One arginine stands out on this target: it sits on a helix and, in the starting model, meets both an aromatic ring and acidic side chains from the binder. The target is ribonuclease P protein component 4 from Candidatus Methanoliparales, and the binder is a nanobody. Every structure and binding effect here is predicted, and none is measured.

Target sequence: MRREKILRRDMAKERIGILFKMAEKTFDESPKMSDHYIGIARKISMRYNVRFDKEQRRRICHRCYSFLVPGANCRVRIGGKHVTVSCLNCGGCMRYQYNTRRI

Starting nanobody: QVQLQESGGGLVQAGDSLRLSCAASGRTSSIKRMGWFRQAPGKEREFVAASGRVNLYTDSVKGRFTISRNNAKNTVYLQMNSLKPEDTAVYYCVADTKGKKGLLAFEDDVDYWGQGTQVTVSS

Predicted complex (target, then binder):
Amino acid sequence: MRREKILRRDMAKERIGILFKMAEKTFDESPKMSDHYIGIARKISMRYNVRFDKEQRRRICHRCYSFLVPGANCRVRIGGKHVTVSCLNCGGCMRYQYNTRRI
Amino acid sequence: QVQLQESGGGLVQAGDSLRLSCAASGRTSSIKRMGWFRQAPGKEREFVAASGRVNLYTDSVKGRFTISRNNAKNTVYLQMNSLKPEDTAVYYCVADTKGKKGLLAFEDDVDYWGQGTQVTVSS
């Protein structure tokens, strides 16, 4: 039971990682397909209770869940102690602090 | 394995320009993006610039610094104009690999660090 659950979660993490790589690869040809891959990754995350890592969370809009590519569908501003990512699809704004110190 | 070697640092006066270079060697086909961080004395390392689909800059250097990259030579450049004393720091070349998903704006996005080159701007 517990061992099987751990294996399912590890497989889910790997599948999510693959989907993010596919979203990156396909974005220039089809941003909609990139968003579709992110949609699948979100379903896996919810089904197996596996959270996205920091890098993954920074690459999706937290409001509309578009896959974000700086210079295409989001703007990145870096100032002070913050990185601000503005989604151009929905106007969502994500702010990330430098040196969160794992706290 | 990737090695990053910076060059072009030095001592200059406020208002001067410097051009930093960083050459990558080793398994350079694995490199996705290149960029620059810096660390002033007594401060934490901070992002300066990254080369990509669009070039990213920290606000304090926008309009003064320009990043460029020669992909064929695996070399990134940082043209630093209108230098200020607050630009004094060790400048580190950085790179990430094709498996990386981040923006190269955070230290945890960095796969490879150079040794650093000192830039000192006197008033």

Numbering runs sequentially along each chain, without an antibody scheme. That arginine is target Arg58, which the binder reaches with CDR3, while CDR2 lies along target residues Val69 to Gly79. Each mutant is built on and compared with the baseline, the best design so far.

With Asp108Gln and Asp109Gly in CDR3, predicted binding is weaker. Both aspartates form salt bridges with target Arg58 in the baseline. In the mutant the binder sits differently: Gln108 hydrogen-bonds to target Ser45, Arg51 and Phe52, and Gly109 only grazes Arg51. The new contacts apparently fail to make up for the lost charge pairing.

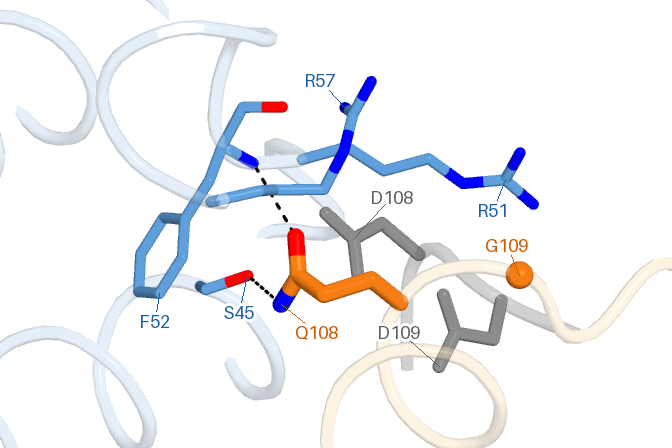
Asp108Gln and Asp109Gly near target Ser45, Arg51 and Phe52, with the old binder overlaid on the new pose; old side chains are gray, new ones orange and target residues blue. In every panel, a dashed line is a polar contact in that particular model; only those that persist from model to model count as bonds in the text.

Val54Ile in CDR2 is predicted to reduce affinity. Isoleucine rests on target Pro70 and Gly71 just as valine does, so the extra carbon finds no new partner. Binder Asp108 also loses its salt bridge to target Arg58, a distant change that the local contacts don't explain.

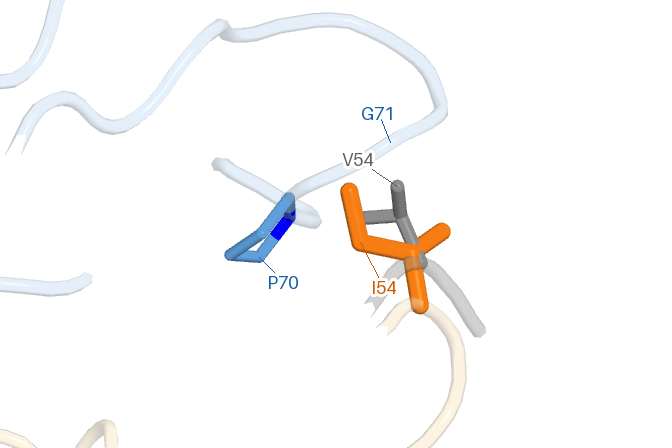
Val54Ile beside target Pro70 and Gly71.

The computed consequence of Gly99Arg with Phe106Asn, both in CDR3, is greatly weakened binding. Gly99 only brushes target Lys21, but Phe106 nestles among target Arg58, Val83, Tyr96 and Tyr98. The mutant yields no reliable complex. A small polar amide is probably a poor replacement for that ring, though the added arginine may also contribute.

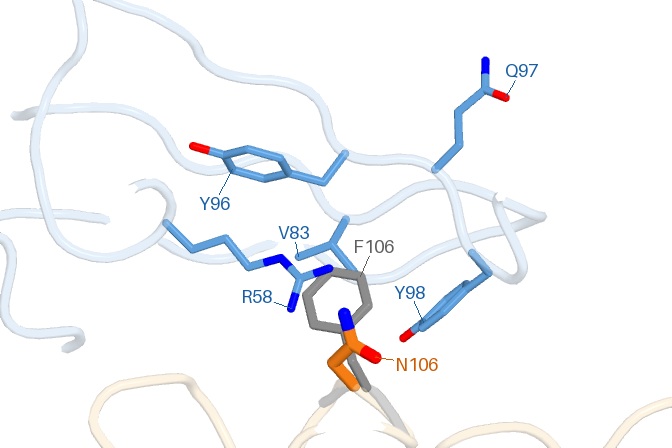
Phe106Asn overlaid on the earlier pose, among target Arg58, Val83, Tyr96 and Tyr98.

For Leu56Ile with Asp59Glu in CDR2, the modelled verdict is much worse binding. Leu56 contacts target Val76 and Ile78, while Asp59 forms a salt bridge with target Arg77 and pairs backbone to backbone with Ile78. The mutant has no dependable placement. Both mutations look conservative, but shifting a branch or lengthening an acid may upset a close fit against this strand.

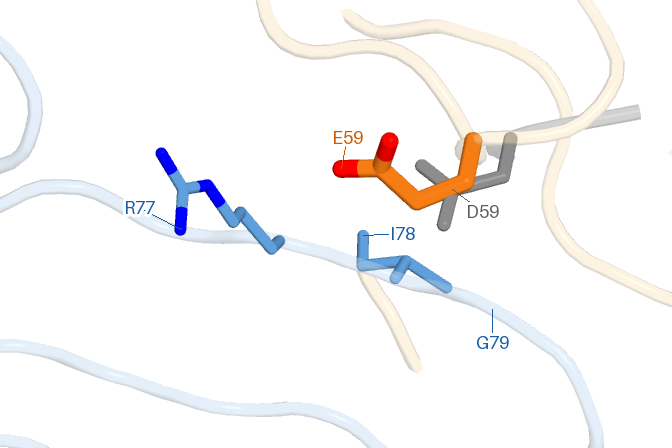
Asp59Glu beside target Arg77, Ile78 and Gly79.

Given Thr58Gln in CDR2 and Ala105Val in CDR3, the mutant is expected to surpass the baseline. Gln58 lies against target Ile78, which threonine hardly reaches. Val105 gives up alanine's backbone hydrogen bond to target Tyr98 and packs against Ile78 and Val83. Better coverage of this hydrophobic patch plausibly outweighs binder Leu56 loosening its hold on the strand. Both mutations join the baseline, with the credit undivided.

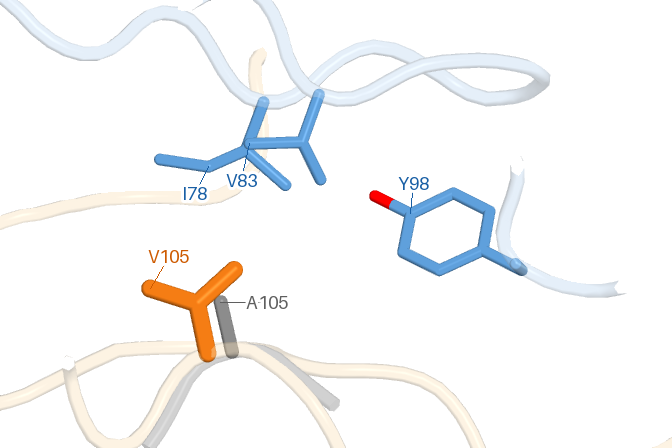
Ala105Val with target Ile78, Val83 and Tyr98.

Predicted binding drops sharply with Arg53Asn and Leu56Tyr in CDR2. Arg53 pairs with target Asp28 and lies across Val69 and Gly71, whereas the shorter, neutral asparagine keeps no lasting contact. Tyr56 reaches target Pro70, but binder Val54 loses that same partner, and binder Val105 loses target Val83. Lost charge pairing and crowding by the ring could both be involved.

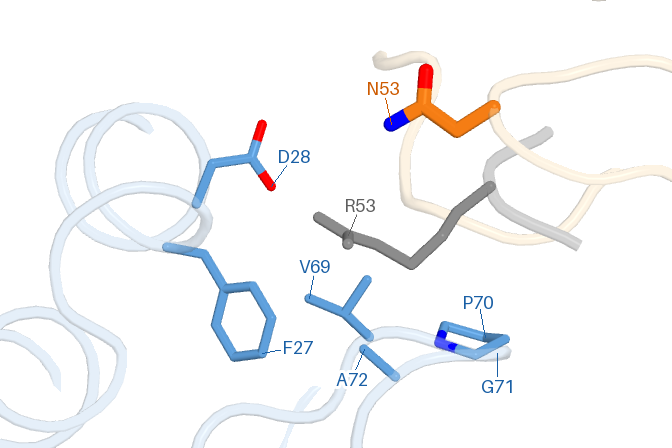
Arg53Asn near target Asp28, Val69 and Gly71.

Binding after Leu56Val is computed to be weaker. Valine packs against target Val76, which the baseline leucine only skims, and binder framework residues Glu46 and Phe47 gain contact with target Tyr98. These apparent gains don't explain the result, so Leu56 stays despite the fuller-looking interface.

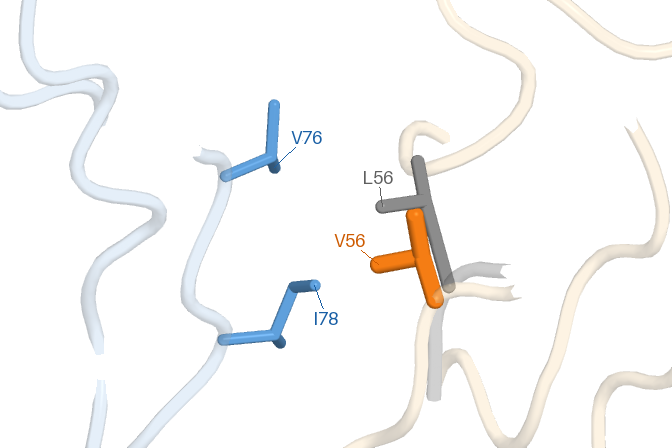
Leu56Val beside target Val76 and Ile78.

Gln58Ile in CDR2 with Leu104Gly in CDR3 is predicted to enhance affinity. Ile58 keeps the contact with target Ile78, now with a fully nonpolar side chain that should suit it. Position 104 has no persistent target contact either way, although glycine may let the loop relax. Binder Leu103 gains packing on target Arg58, and binder Asp59 shifts its packing from target Ile78 to Arg77. Either mutation could be responsible, and both are carried forward.

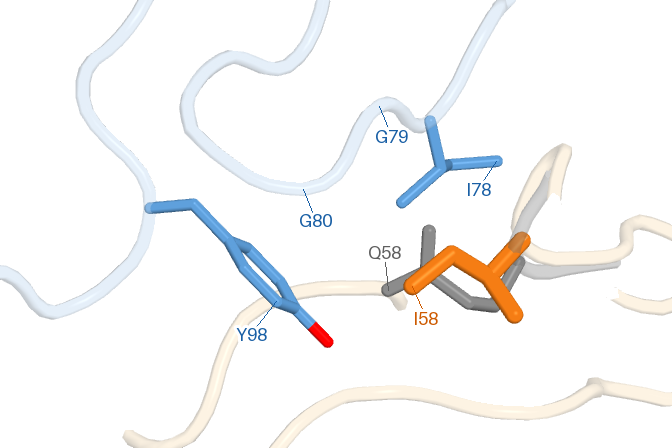
Gln58Ile beside target Ile78, Gly79 and Tyr98.

The expected consequence of Arg53His with Phe106Gly is severely weakened binding. No convincing complex emerges. Histidine is shorter than arginine and mostly uncharged, a poor prospect for target Asp28, while glycine leaves nothing to fill the pocket by target Tyr96 and Tyr98. With CDR2 and CDR3 altered together, the blame can't be divided.

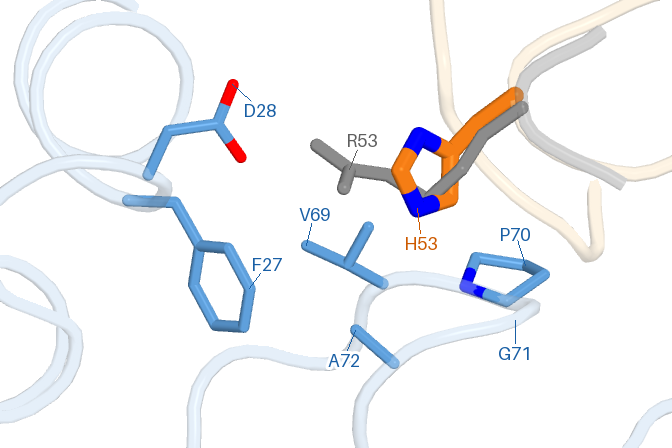
Arg53His overlaid on the earlier pose, near target Asp28, Val69 and Gly71.

For Phe106Asp with Glu107Lys in CDR3, the predicted verdict is far worse binding. Asp106 forms a salt bridge with target Arg58, and both new residues hydrogen-bond to target Asn99, where Glu107 has no regular partner. However, the ring's packing is gone, as is binder Lys100's salt bridge with target Glu55. Pairing with the arginine seems a poor substitute for filling the pocket beside it.

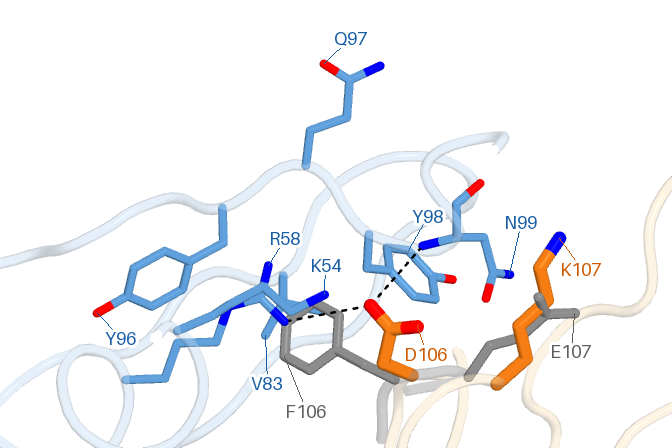
Phe106Asp and Glu107Lys near target Arg58, Tyr96, Tyr98 and Asn99.

Given Phe106Met alone, the mutant is expected to fall short of the baseline. Methionine touches the same target residues, Arg58, Val83, Tyr96 and Tyr98, while binder Lys100 loses its packing on target Glu55. A flexible hydrophobic chain can occupy the pocket, but probably fits less well than a flat ring between an arginine and tyrosines.

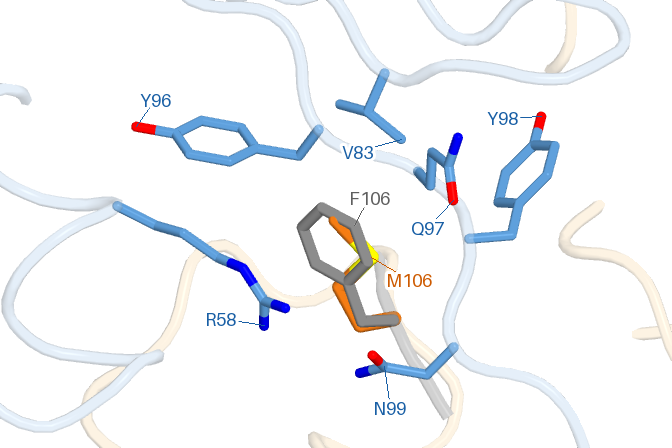
Phe106Met among target Arg58, Val83, Tyr96 and Tyr98.

Modelled binding falls steeply with Arg53Lys and Val105Ala, and no trustworthy pose remains. Lysine keeps the charge but lacks the broad guanidinium group that pairs with target Asp28. Alanine gives back valine's reach to target Ile78 and Val83. The starting design docks with Ala105, which casts suspicion on the lysine without isolating it.

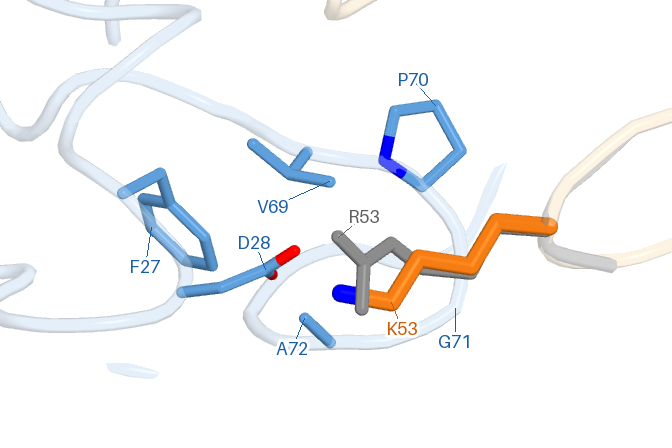
Arg53Lys overlaid on the earlier pose, near target Asp28, Val69 and Gly71.

After Val54Gln and Phe106Glu, predicted binding is much weaker. The mutant can't be placed with confidence. Both mutations put polar groups where nonpolar ones pack: Val54 against target Pro70 and Gly71, and Phe106 in the tyrosine-lined pocket. Burying a carboxylate there is likely to be costly, even beside target Arg58.

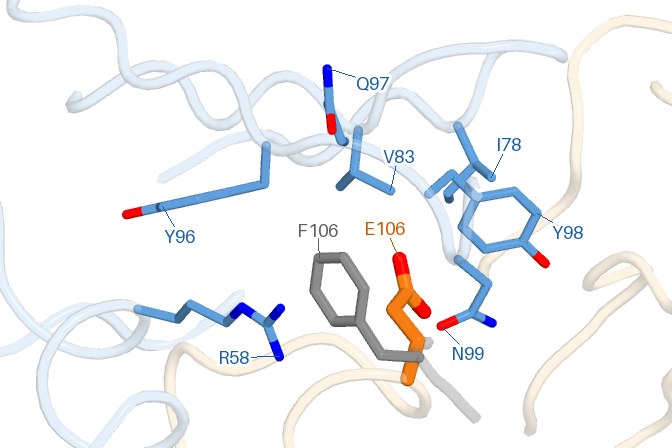
Phe106Glu overlaid on the earlier pose, among target Arg58, Val83, Tyr96 and Tyr98.

Gly102Asp with Asp108Arg in CDR3 is computed to reduce affinity greatly. Arg108 replaces a salt bridge to target Arg58 with a positive charge close to both Arg58 and Lys54. Asp102, unlike the lightly touching glycine, pairs with Arg58, but it also presses against target Glu55, and binder Lys100 loses its bridge to that glutamate. Repulsion at both positions is a plausible cause.

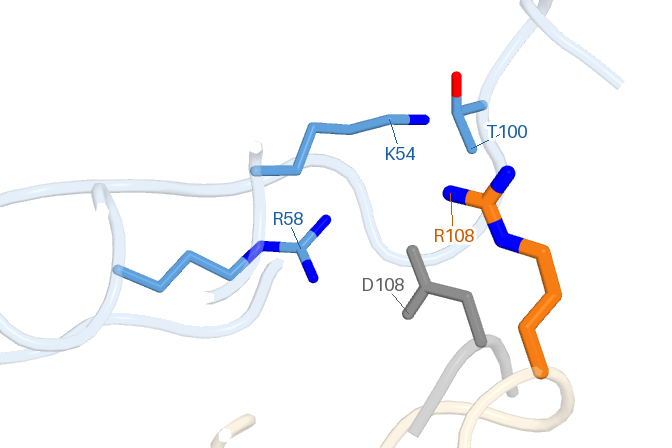
Asp108Arg near target Lys54 and Arg58.

The predicted consequence of Lys100Tyr in CDR3 is strengthened binding. Lysine pairs with target Glu55, whereas tyrosine lies against target Phe20, Lys21 and Glu24 on another helix. Binder Lys98 takes over the Glu55 salt bridge, and binder Gly99 replaces Lys101 in making a backbone hydrogen bond to target Arg59. Binder Lys32 loses its bridge to target Glu24. The ring seems to add packing while a neighbour covers the charge, and this mutant becomes the baseline.

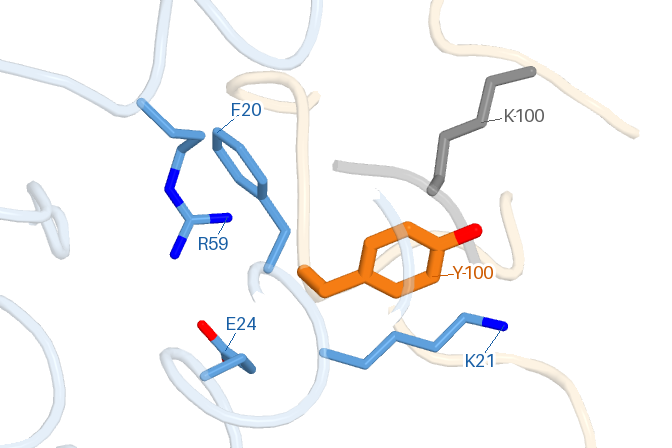
Lys100Tyr with target Phe20, Lys21 and Glu24, the old binder overlaid on the new pose.

For Asp109Asn in CDR3, the computed verdict is much worse binding. Asp109 sits near the like-charged target Glu55, so neutralizing it might look helpful. Yet Asn109 holds no contact, binder Gly102 loses its backbone pairing with Glu55, and binder Arg53 and Leu56 lose packing on target Gly71 and Val76, respectively. The aspartate may support the loop's shape or complement the generally basic target, but its own contacts don't explain the drop.

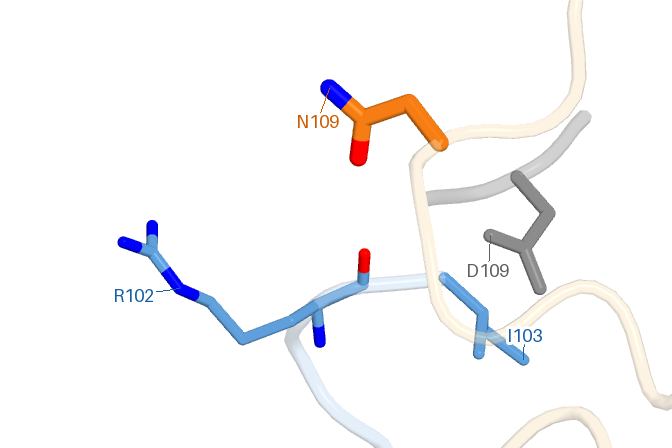
Asp109Asn with target Arg102 and Ile103, the old binder overlaid on the new pose.

Given Gly102Ala and Phe106Trp, the mutant is expected to fall far short of the baseline. Gly102 now makes backbone hydrogen bonds to target Glu55 and Arg59, and alanine loses both. Tryptophan keeps phenylalanine's pocket partners, but the salt bridges from binder Asp59 to target Arg77 and from binder Lys101 to target Glu55 disappear. The added methyl, the larger ring or both may push the loop out of place.

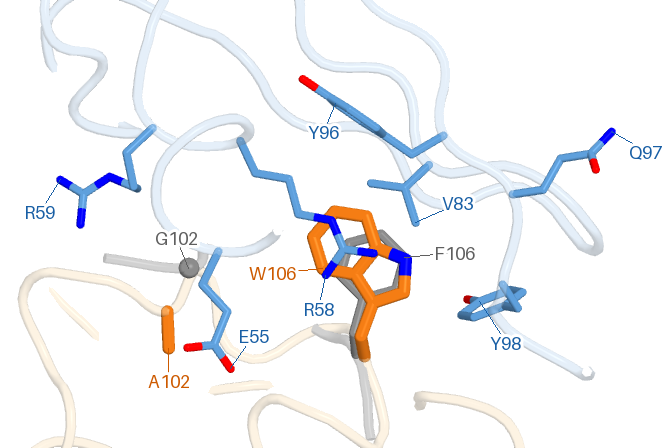
Phe106Trp and Gly102Ala near target Glu55, Arg58, Arg59, Tyr96 and Tyr98.

The best design overall is therefore the Lys100Tyr mutant, which also carries Thr58Ile (by way of glutamine), Leu104Gly and Ala105Val. It is predicted to bind far better than the starting nanobody, with a confidently modelled interface.

Final sequence: QVQLQESGGGLVQAGDSLRLSCAASGRTSSIKRMGWFRQAPGKEREFVAASGRVNLYIDSVKGRFTISRNNAKNTVYLQMNSLKPEDTAVYYCVADTKGYKGLGVFEDDVDYWGQGTQVTVSS

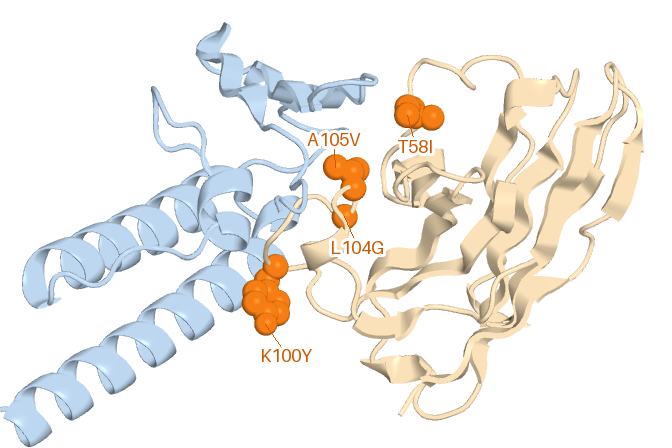
The final complex, with the target pale blue, the binder pale orange and side chains that differ from the start as orange spheres.

The predictions favor phenylalanine at binder position 106, in the pocket formed by target Arg58, Val83, Tyr96 and Tyr98, and tyrosine at 100 against target Phe20, Lys21 and Glu24. They favor branched hydrophobic residues at binder 58 and 105 over target Ile78, with Val54 and Leu56 left as they are. For charges, they favor binder Arg53 facing target Asp28, binder Asp59 facing target Arg77, binder Asp108 facing target Lys54 and Arg58, and binder Lys98 and Lys101 around target Glu55. Binder Gly102 lets the backbone approach that helix, and Asp109 is worth keeping even though its role is unclear. Several of these preferences rest on paired mutations and are less certain individually.

The predictions argue against small or polar residues at binder 106, a positive charge at 108 and an acid pressed against target Glu55. They also warn against assuming that a conservative mutation is harmless, or that extra contacts make a better design.